# Side-chain substitutions in a minibinder against an Rrf2 family regulator

The target was an Rrf2 family transcriptional regulator from Acetobacteraceae, and the sequence used may represent one domain of it. The site lay mainly along a helix toward its C-terminal end, together with neighboring loops.

Target sequence: MIATRFSVATHIMLLMATEPVGRLTSPRIAVSVNTNPVVVRRIMRLLARAGLVHVRRGQGGASLGREAAGISLDDVWCAVHPAPAPPLLPLHASPDPGCPVGSQVPWLFGDVFLGAETAMRVALAATSLADMKARLGTPTERPDGVSS

The starting design was a 93-residue minibinder that faced this site with its first two helices and the loop between them.

Starting binder sequence: SEDRARVRRVIRAAEIILENLQPNWSYETLLGLAIVMKAIAKDFARRIGSERSKRVYRMAARLLREMRRRGSVSVREFRRRIEEIVRELEKML

Modelled complex:
């Protein structure tokens, strides 16, 4: 499990949203993401299982499973954290029930931590892959008259 | 349409709240969710611009304002208010 699983998945999804159908191959993905090809294949399998990408054998590589506007960042999060998934912020085991602090950890931390994860999921659900793609097209206002 | 896709995404965000609500959640946890929901609704209303989208924003803003004034909210009341926002959004589909 890699710490950047969601980030890599999101990068892959943006490649799918921006590349012409049939041009996006596993080698191109691996180069752009700059990660281990085994990791890329594992994440691609999760994305395909969730219906977010279609992977074709030997031809055309991979493409989006549905329109970018219909894919939220929460869809991507769920795809790479399939149920049953551990919570994002798990509690440590068995705090001392005889301690005034330790005895209250399960209810006190559990509430706050699940709430924080829920708030993150809510924010991700409001952002689409199309929104992310549109930001890629935002000009940096660099003059192209310098034509390299 | 892109507007309909935005409506569906805001509905989904609200539904994530509803799906995860626990009977014992604290005011502070609910306050954080209300703040996020208001921010989403504000951006939604700005992008859509319709009177109904602005009504959705006002509903989210009113919920947060009332929670802060009272310093409290029950989980049952919070759920009801989020459900009302969902119903209002559904009228836009």
């Amino acid at each position: 499990m890699i710490a950047t699983r969601f980030s890599v998945a999101t990068h892959i999804m943006l490649l799918m949203a921006t590349e012409p159908v049939g041009r996006l191959t596993s080698p191109r993905i691996a180069v752009s993401v700059n990660t281990n090809p085994v990791v890329v294949r594992r994440i691609m399998r999760l994305l395909a299982r969730a219906g977010l990408v279609h992977v074709r054998r030997g031809q055309g590589g991979a493409s989006l499973g549905r329109e970018a506007a219909g894919i939220s960042l929460d869809d991507v999060w769920c795809a790479v954290h399939p149920a049953p998934a551990p919570p994002l912020l798990p509690l440590h085991a068995s705090p001392d029930p005889g301690c005034p602090v330790g005895s209250q950890v399960p209810w006190l931390f559990g509430d706050v931590f699940l709430g924080a994860e829920t708030a993150m999921r809510v924010a991700l659900a409001a952002t689409s892959l199309a929104d992310m793609k549109a930001r890629l097209g935002t000009p940096t206002e660099r003059p192209d008259g310098v034509s390299s | 349409s892109e507007d309909r896709a935005r409506v569906r995404r805001v509905i989904r965000a609200a539904e994530i709240i509803l799906e995860n609500l626990q009977p014992n959640w604290s005011y502070e946890t609910l306050l954080g969710l209300a703040i996020v929901m208001k921010a989403i609704a504000k951006d939604f209303a700005r992008r859509i611009g319709s009177e109904r989208s602005k009504r959705v924003y006002r509903m989210a803003a009113r919920l947060l304002r009332e929670m802060r004034r009272r310093g409290s909210v029950s989980v049952r009341e919070f759920r009801r208010r989020i459900e009302e926002i969902v119903r209002e959004l559904e009228k836009m589909l």

All structures and binding outcomes here were predicted by computation, and none was measured in an assay. Each mutant was made from, and compared with, the best design so far, called the incumbent. Substitutions were always in the binder, and target residues are identified as such.

## Arg9 to Leu, Arg12 to Trp and Ser26 to Asn

With these three substitutions, predicted affinity fell sharply. Arg9 had formed a salt bridge with target Asp131 and a hydrogen bond to the backbone of target Ala69. Ser26 had hydrogen-bonded to target Asp111, and Arg12 had lain near target Arg121. The mutant could not be placed reliably. Losing polar anchors may explain this, but no single substitution could be blamed.

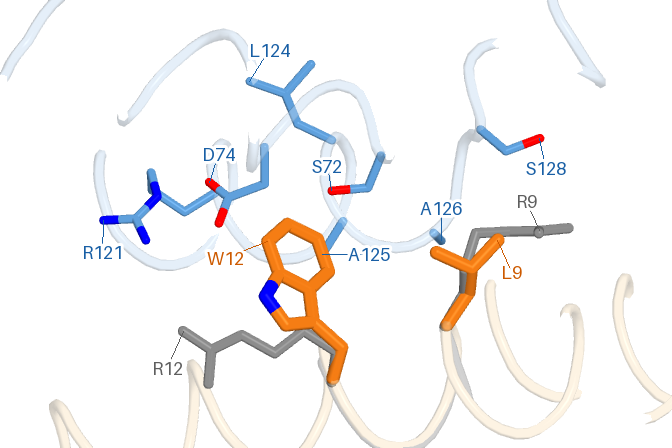
Arg9 to Leu and Arg12 to Trp, overlaid on the earlier design's pose near target Arg121, Ala126 and Ser128, with old side chains gray, new ones orange and target residues blue. Only one of the repeated predictions is pictured each time, with dashes for its possible hydrogen bonds; the discussion ignores those that don't recur across predictions.

## Glu2 to Met, Trp25 to Phe and Ala41 to Leu

For this mutant, predicted binding was higher, and it became the incumbent. In the loop, Trp25 had rested against target Asp111, Leu114, Gly115 and Thr118, whereas the smaller Phe met only Leu114. Positions 2 and 41 made no consistent target contact before or after. The contacts did not explain the gain, which could be credited only to the set.

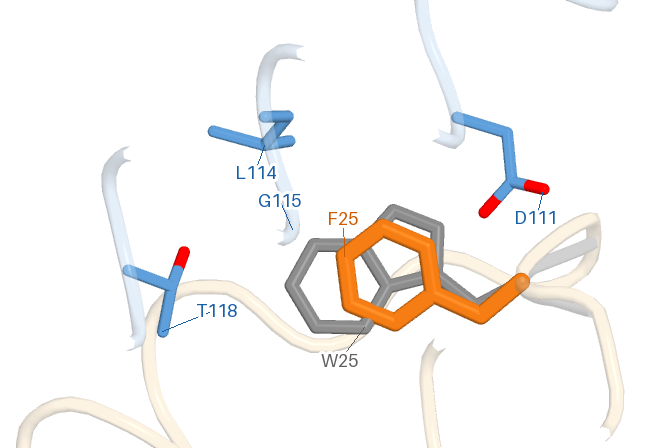
Trp25 to Phe beside target Asp111, Leu114, Gly115 and Thr118.

## Leu33 to Ser

Modelled binding by the Ser33 mutant trailed far behind that of the incumbent. Leu33, on the second helix, had nestled against target Thr118 and Ala119, while Ser only grazed Thr118. Binder Asn20 gained a hydrogen bond to that threonine, apparently too little to replace the lost nonpolar packing.

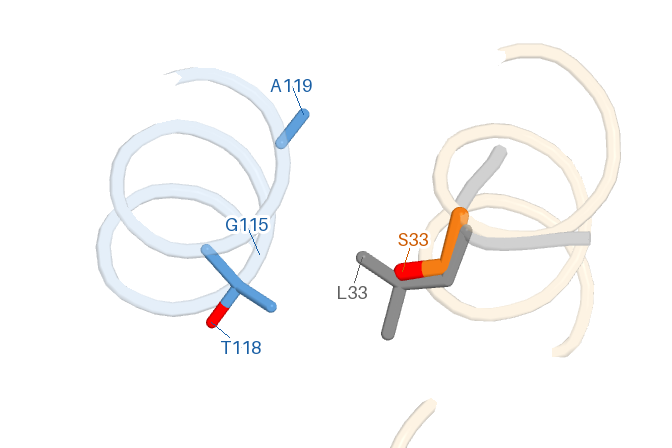
Leu33 to Ser beside target Gly115, Thr118 and Ala119.

## Met37 to Ile

The computed effect of Met37 to Ile on binding was about neutral, and the incumbent stayed. Met37, on the second helix, had no lasting target contact, and Ile merely brushed target Val122. The position seemed too peripheral for this hydrophobic exchange to matter.

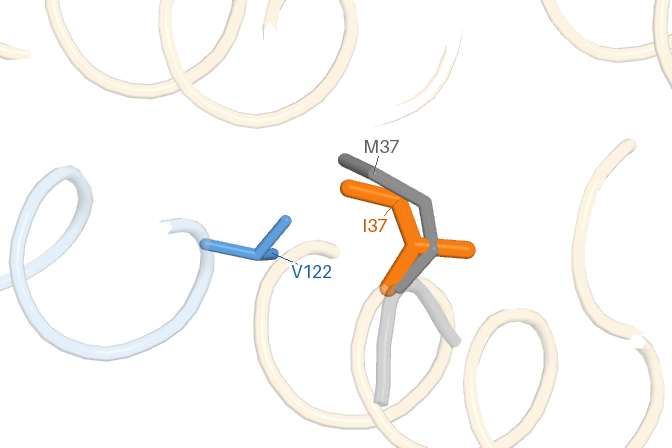
Met37 to Ile near target Val122.

## Leu33 to His

The His33 interface was predicted to be worse than the incumbent's. His kept leucine's contacts with target Thr118 and Ala119, and also touched target Gly115 and hydrogen-bonded to its backbone. Binder Asn20 again bonded to target Thr118. The added bonds perhaps failed to repay the cost of burying a polar ring.

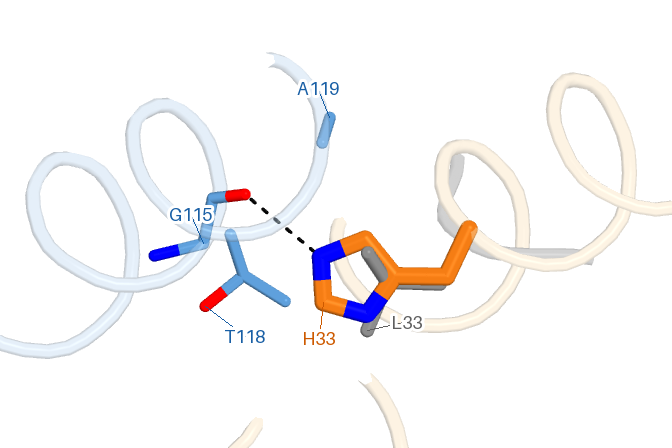
Leu33 to His beside target Gly115, Thr118 and Ala119.

## Thr29 to Asn

When the binder carried Thr29 to Asn, its expected affinity fell. Thr29, early in the second helix, had hydrogen-bonded to target Asp111, and Asn bonded to that residue's backbone instead. A short hydroxyl side chain probably suited the aspartate better than a longer amide.

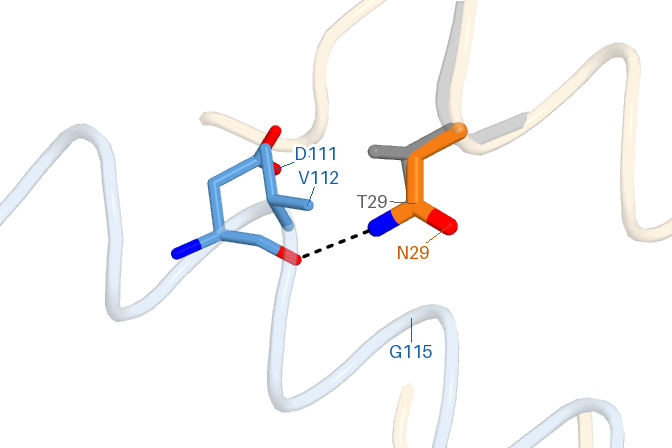
Thr29 to Asn beside target Asp111, Val112 and Gly115.

## Leu33 to Glu

For Leu33 to Glu, predicted binding was much lower. Where Leu had covered target Thr118 and Ala119, the mutant yielded no trustworthy bound arrangement. A carboxylate is costly to strip of water, and this patch presumably offered no positive charge in return.

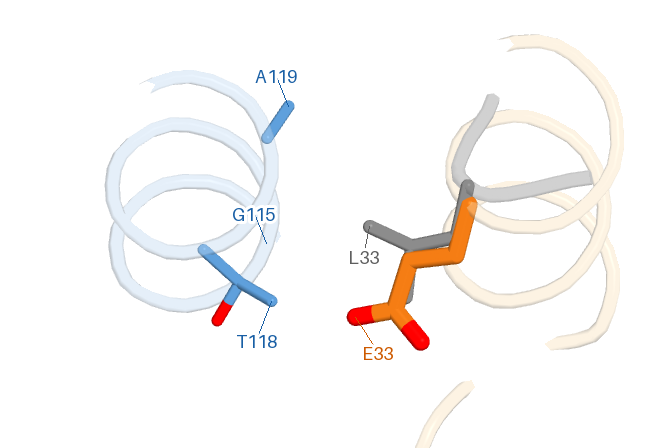
Leu33 to Glu with target Gly115, Thr118 and Ala119.

## Ile17 to Phe

Predicted binding by the Phe17 mutant fell far short of the incumbent's. Ile17, on the first helix, had pressed against target Val122. With Phe, the binder's position became uncertain, suggesting that the rigid ring was too bulky for the space.

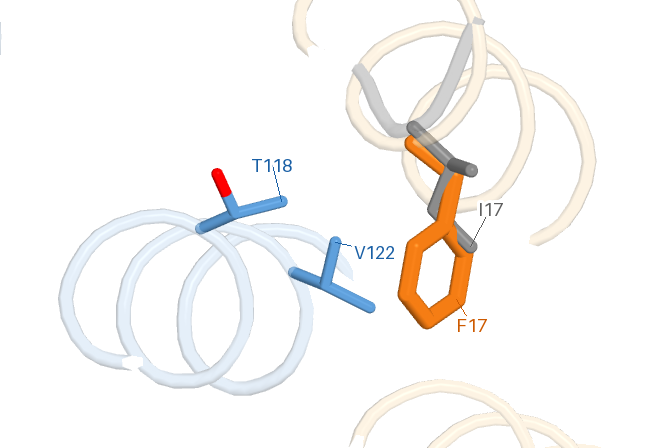
Ile17 to Phe with target Thr118 and Val122.

## Ile17 to Val, Gln22 to Asp and Leu33 to Phe

Together, these substitutions were strongly unfavorable for computed binding. Val17 still met target Val122, and Phe33 added target Gly115 to leucine's contacts with Thr118 and Ala119. In the loop, Asp22 lost the contact Gln had made with target Leu114. Thinner packing at 17 and 22 or crowding at 33 could each have contributed.

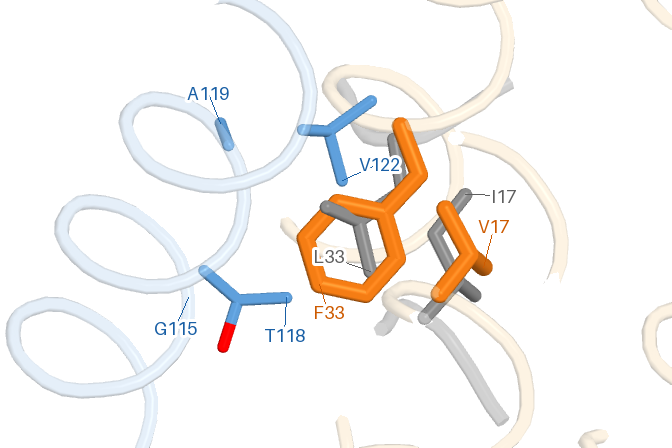
Leu33 to Phe and Ile17 to Val beside target Gly115, Thr118, Ala119 and Val122.

## Arg12 to Met

The Met12 interface was modelled as worse than the incumbent's. Arg12, on the first helix, had sat close to the like charge of target Arg121, and Met had no stable target contact. Removing an apparent repulsion might have been expected to help, so the contacts left this loss unexplained.

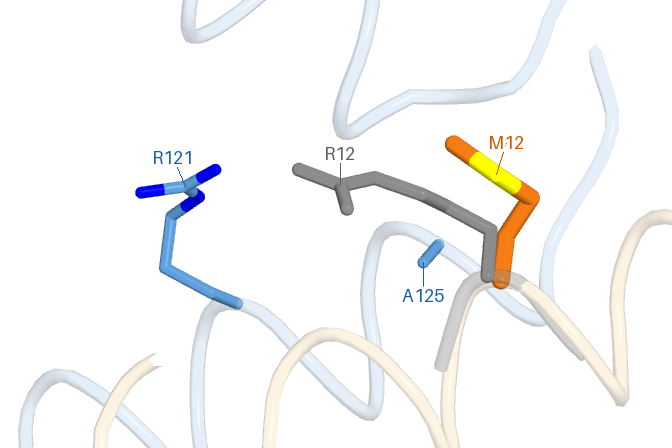
Arg12 to Met near target Arg121 and Ala125.

## Asn20 to Tyr

With Asn20 to Tyr, predicted affinity rose, and the mutant became the incumbent. Asn20, on the first helix, had contacted only target Thr118. Tyr lay against target Leu114, Glu117, Thr118 and Arg121, and hydrogen-bonded to Glu117 and Arg121. A broad ring with a polar tip seemed well matched to this mixed surface, although binder Val36 eased away from target Val122.

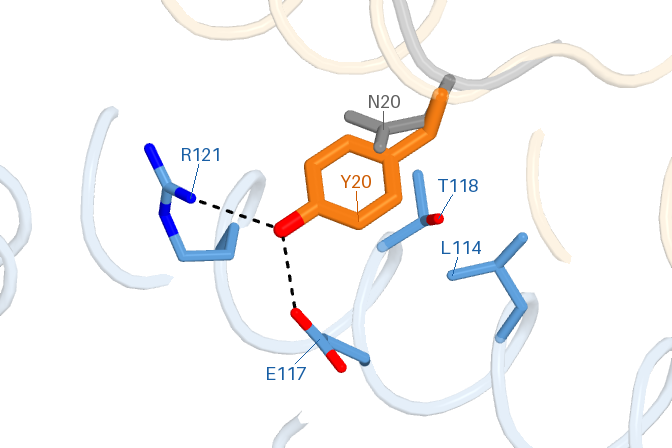
Asn20 to Tyr beside target Leu114, Glu117, Thr118 and Arg121.

## Ala5 to Glu, Ala13 to Thr and Thr29 to Ser

For this combination, expected binding was far lower. Glu5 still touched target Ala69, and Ser29 kept the hydrogen bond to target Asp111. Thr13, on the first helix, reached target Ala125 and Ala126 as well as Val122, while binder Arg9 and Val36 also gained packing. These contacts offered no clear explanation, though crowding at position 13 was a possibility.

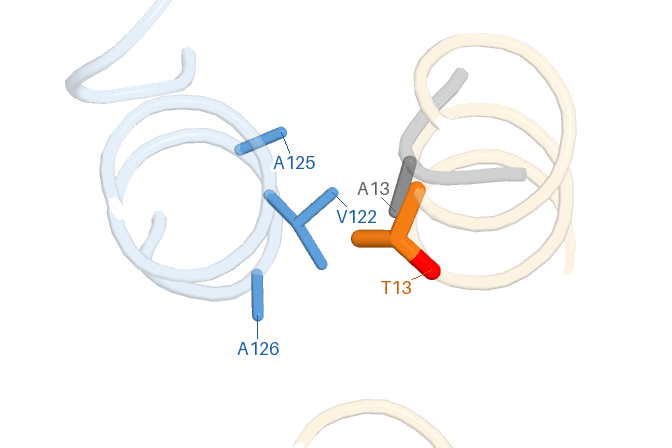
Ala13 to Thr beside target Val122, Ala125 and Ala126.

## Ala13 to Leu

Computed binding by the Leu13 mutant lagged far behind the incumbent's. Ala13 had lain against target Val122, and with Leu no dependable complex emerged. The helices probably approached too closely here to admit a much larger side chain.

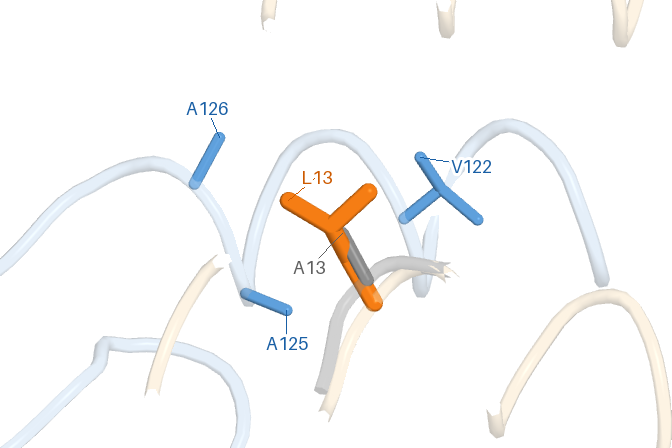
Ala13 to Leu with target Val122, Ala125 and Ala126.

## Met2 to Glu

Restoring Glu2 was roughly neutral for predicted binding, and the incumbent kept Met. Both residues only skimmed target Ala69 from the start of the first helix. This suggested that the earlier three-part gain owed more to Phe25, Leu41 or both.

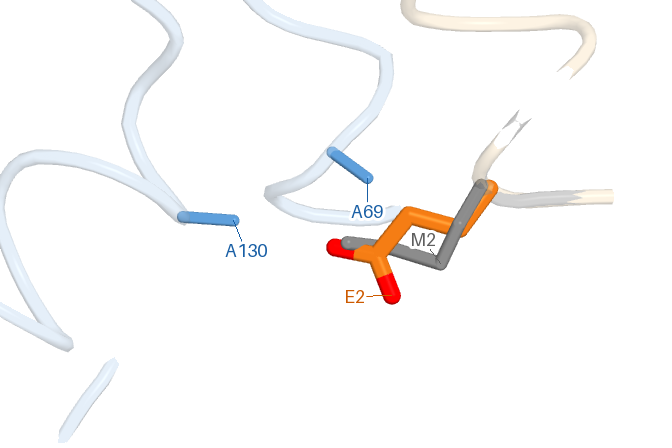
Met2 to Glu near target Ala69 and Ala130.

## Leu33 to Lys

The Lys33 interface was predicted to be far worse than the incumbent's. Leucine's fit against target Thr118 and Ala119 gave way to an ill-defined complex. Since Glu had fared similarly, the patch seemed to reject charge of either sign.

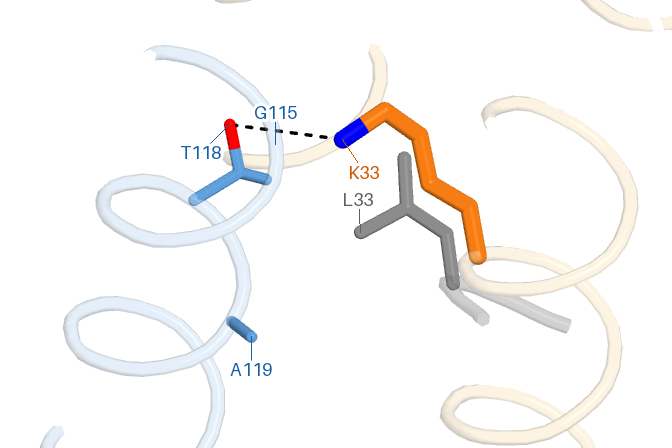
Leu33 to Lys with target Gly115, Thr118 and Ala119.

## Ile16 to Lys, Leu33 to Val and Ile40 to Thr

When the binder carried all three substitutions, modelled affinity dropped steeply. Lys16 formed a salt bridge with target Asp74, but lay against the positively charged target Arg121 and lost isoleucine's contact with target Val122. Val33 lost target Ala119, and Thr40 kept target Ala126 but lost Val122. Binder Ala13 and Val36 gained packing, and Arg12 moved away from target Arg121. The three hydrophobic losses plausibly outweighed these gains, though their shares could not be separated.

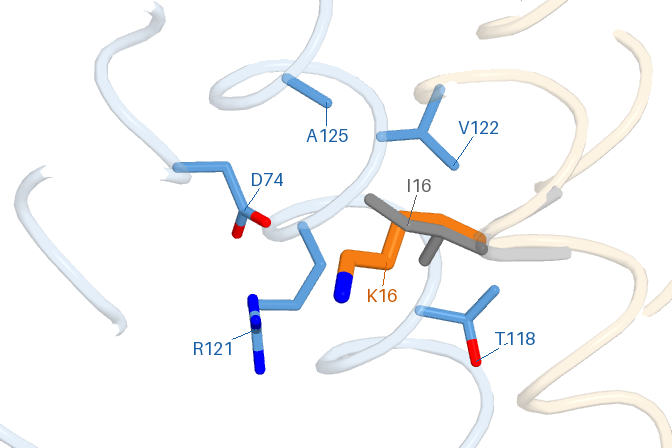
Ile16 to Lys beside target Asp74, Arg121 and Val122.

## Val36 to Leu

For Val36 to Leu, predicted binding was higher, and this mutant became the incumbent. Val36, on the second helix, had scarcely reached target Ala119 and Val122, whereas Leu settled against both. The extra carbon probably filled a nonpolar gap, even though binder Ile40 gave up its contact with target Val122.

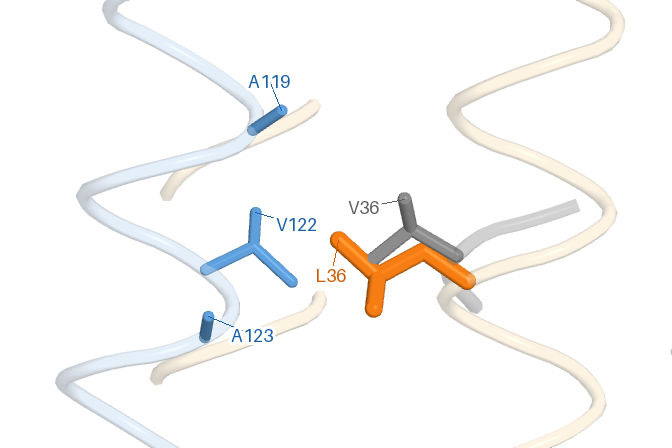
Val36 to Leu beside target Ala119, Val122 and Ala123.

## Tyr20 to Glu

Expected binding by the Glu20 mutant trailed that of the incumbent. Glu touched only target Thr118, losing tyrosine's packing and hydrogen bonds with target Glu117 and Arg121, along with the contact to target Leu114. No salt bridge to Arg121 appeared. Like Asn, Glu seemingly lacked the reach and breadth of the ring.

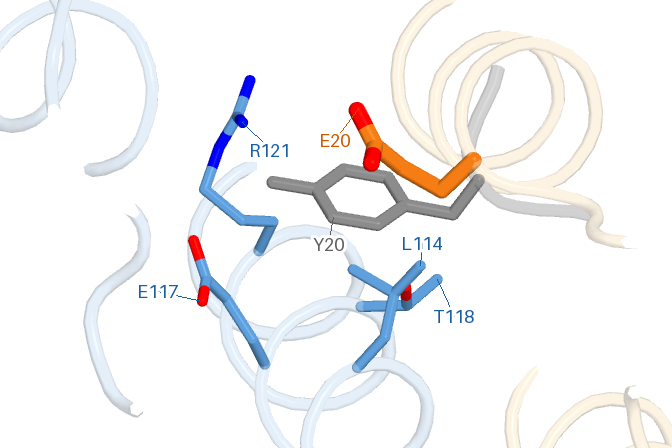
Tyr20 to Glu beside target Leu114, Glu117, Thr118 and Arg121.

## The resulting design

The best design overall carried Glu2 to Met, Asn20 to Tyr, Trp25 to Phe, Val36 to Leu and Ala41 to Leu. It was predicted, with a confidently modelled interface, to bind far better than the starting design.

Final binder sequence: SMDRARVRRVIRAAEIILEYLQPNFSYETLLGLAILMKAILKDFARRIGSERSKRVYRMAARLLREMRRRGSVSVREFRRRIEEIVRELEKML

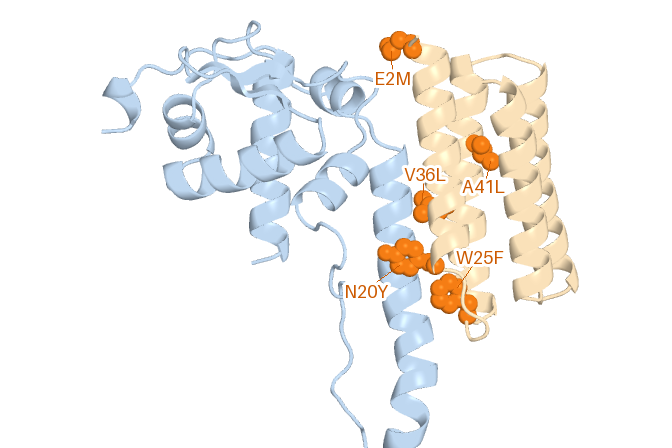
The whole final complex, with the target pale blue, the binder pale orange and the side chains that differ from the start as orange spheres.

## What this target wants from a binder

The predictions favored closely fitted aliphatic side chains over target Thr118, Ala119 and Val122. Binder Leu33 and Leu36 supplied these from the second helix, and Ile16 and Ile17 from the first. Size mattered in both directions: Leu was preferred to Val at 36, but Ala to Leu at 13 and Ile to Phe at 17.

Around this core, the predictions favored Tyr20, which spanned target Leu114 to Arg121 while making hydrogen bonds, and Thr29, whose hydroxyl joined binder Ser26 in engaging target Asp111. Binder Arg9 held the backbone of target Ala69 and Phe25 rested on target Leu114, although neither was varied alone, nor were Ile16 and Ser26. Positions 2 and 37 tolerated the exchanges tried.

The predictions argued against polar or charged residues at 33, extra bulk at 13 and 17, Asn at 29, Glu at 20 and Met in place of Arg12. An added hydrogen bond or salt bridge was no guarantee of better predicted binding, particularly when it came at the expense of hydrophobic fit.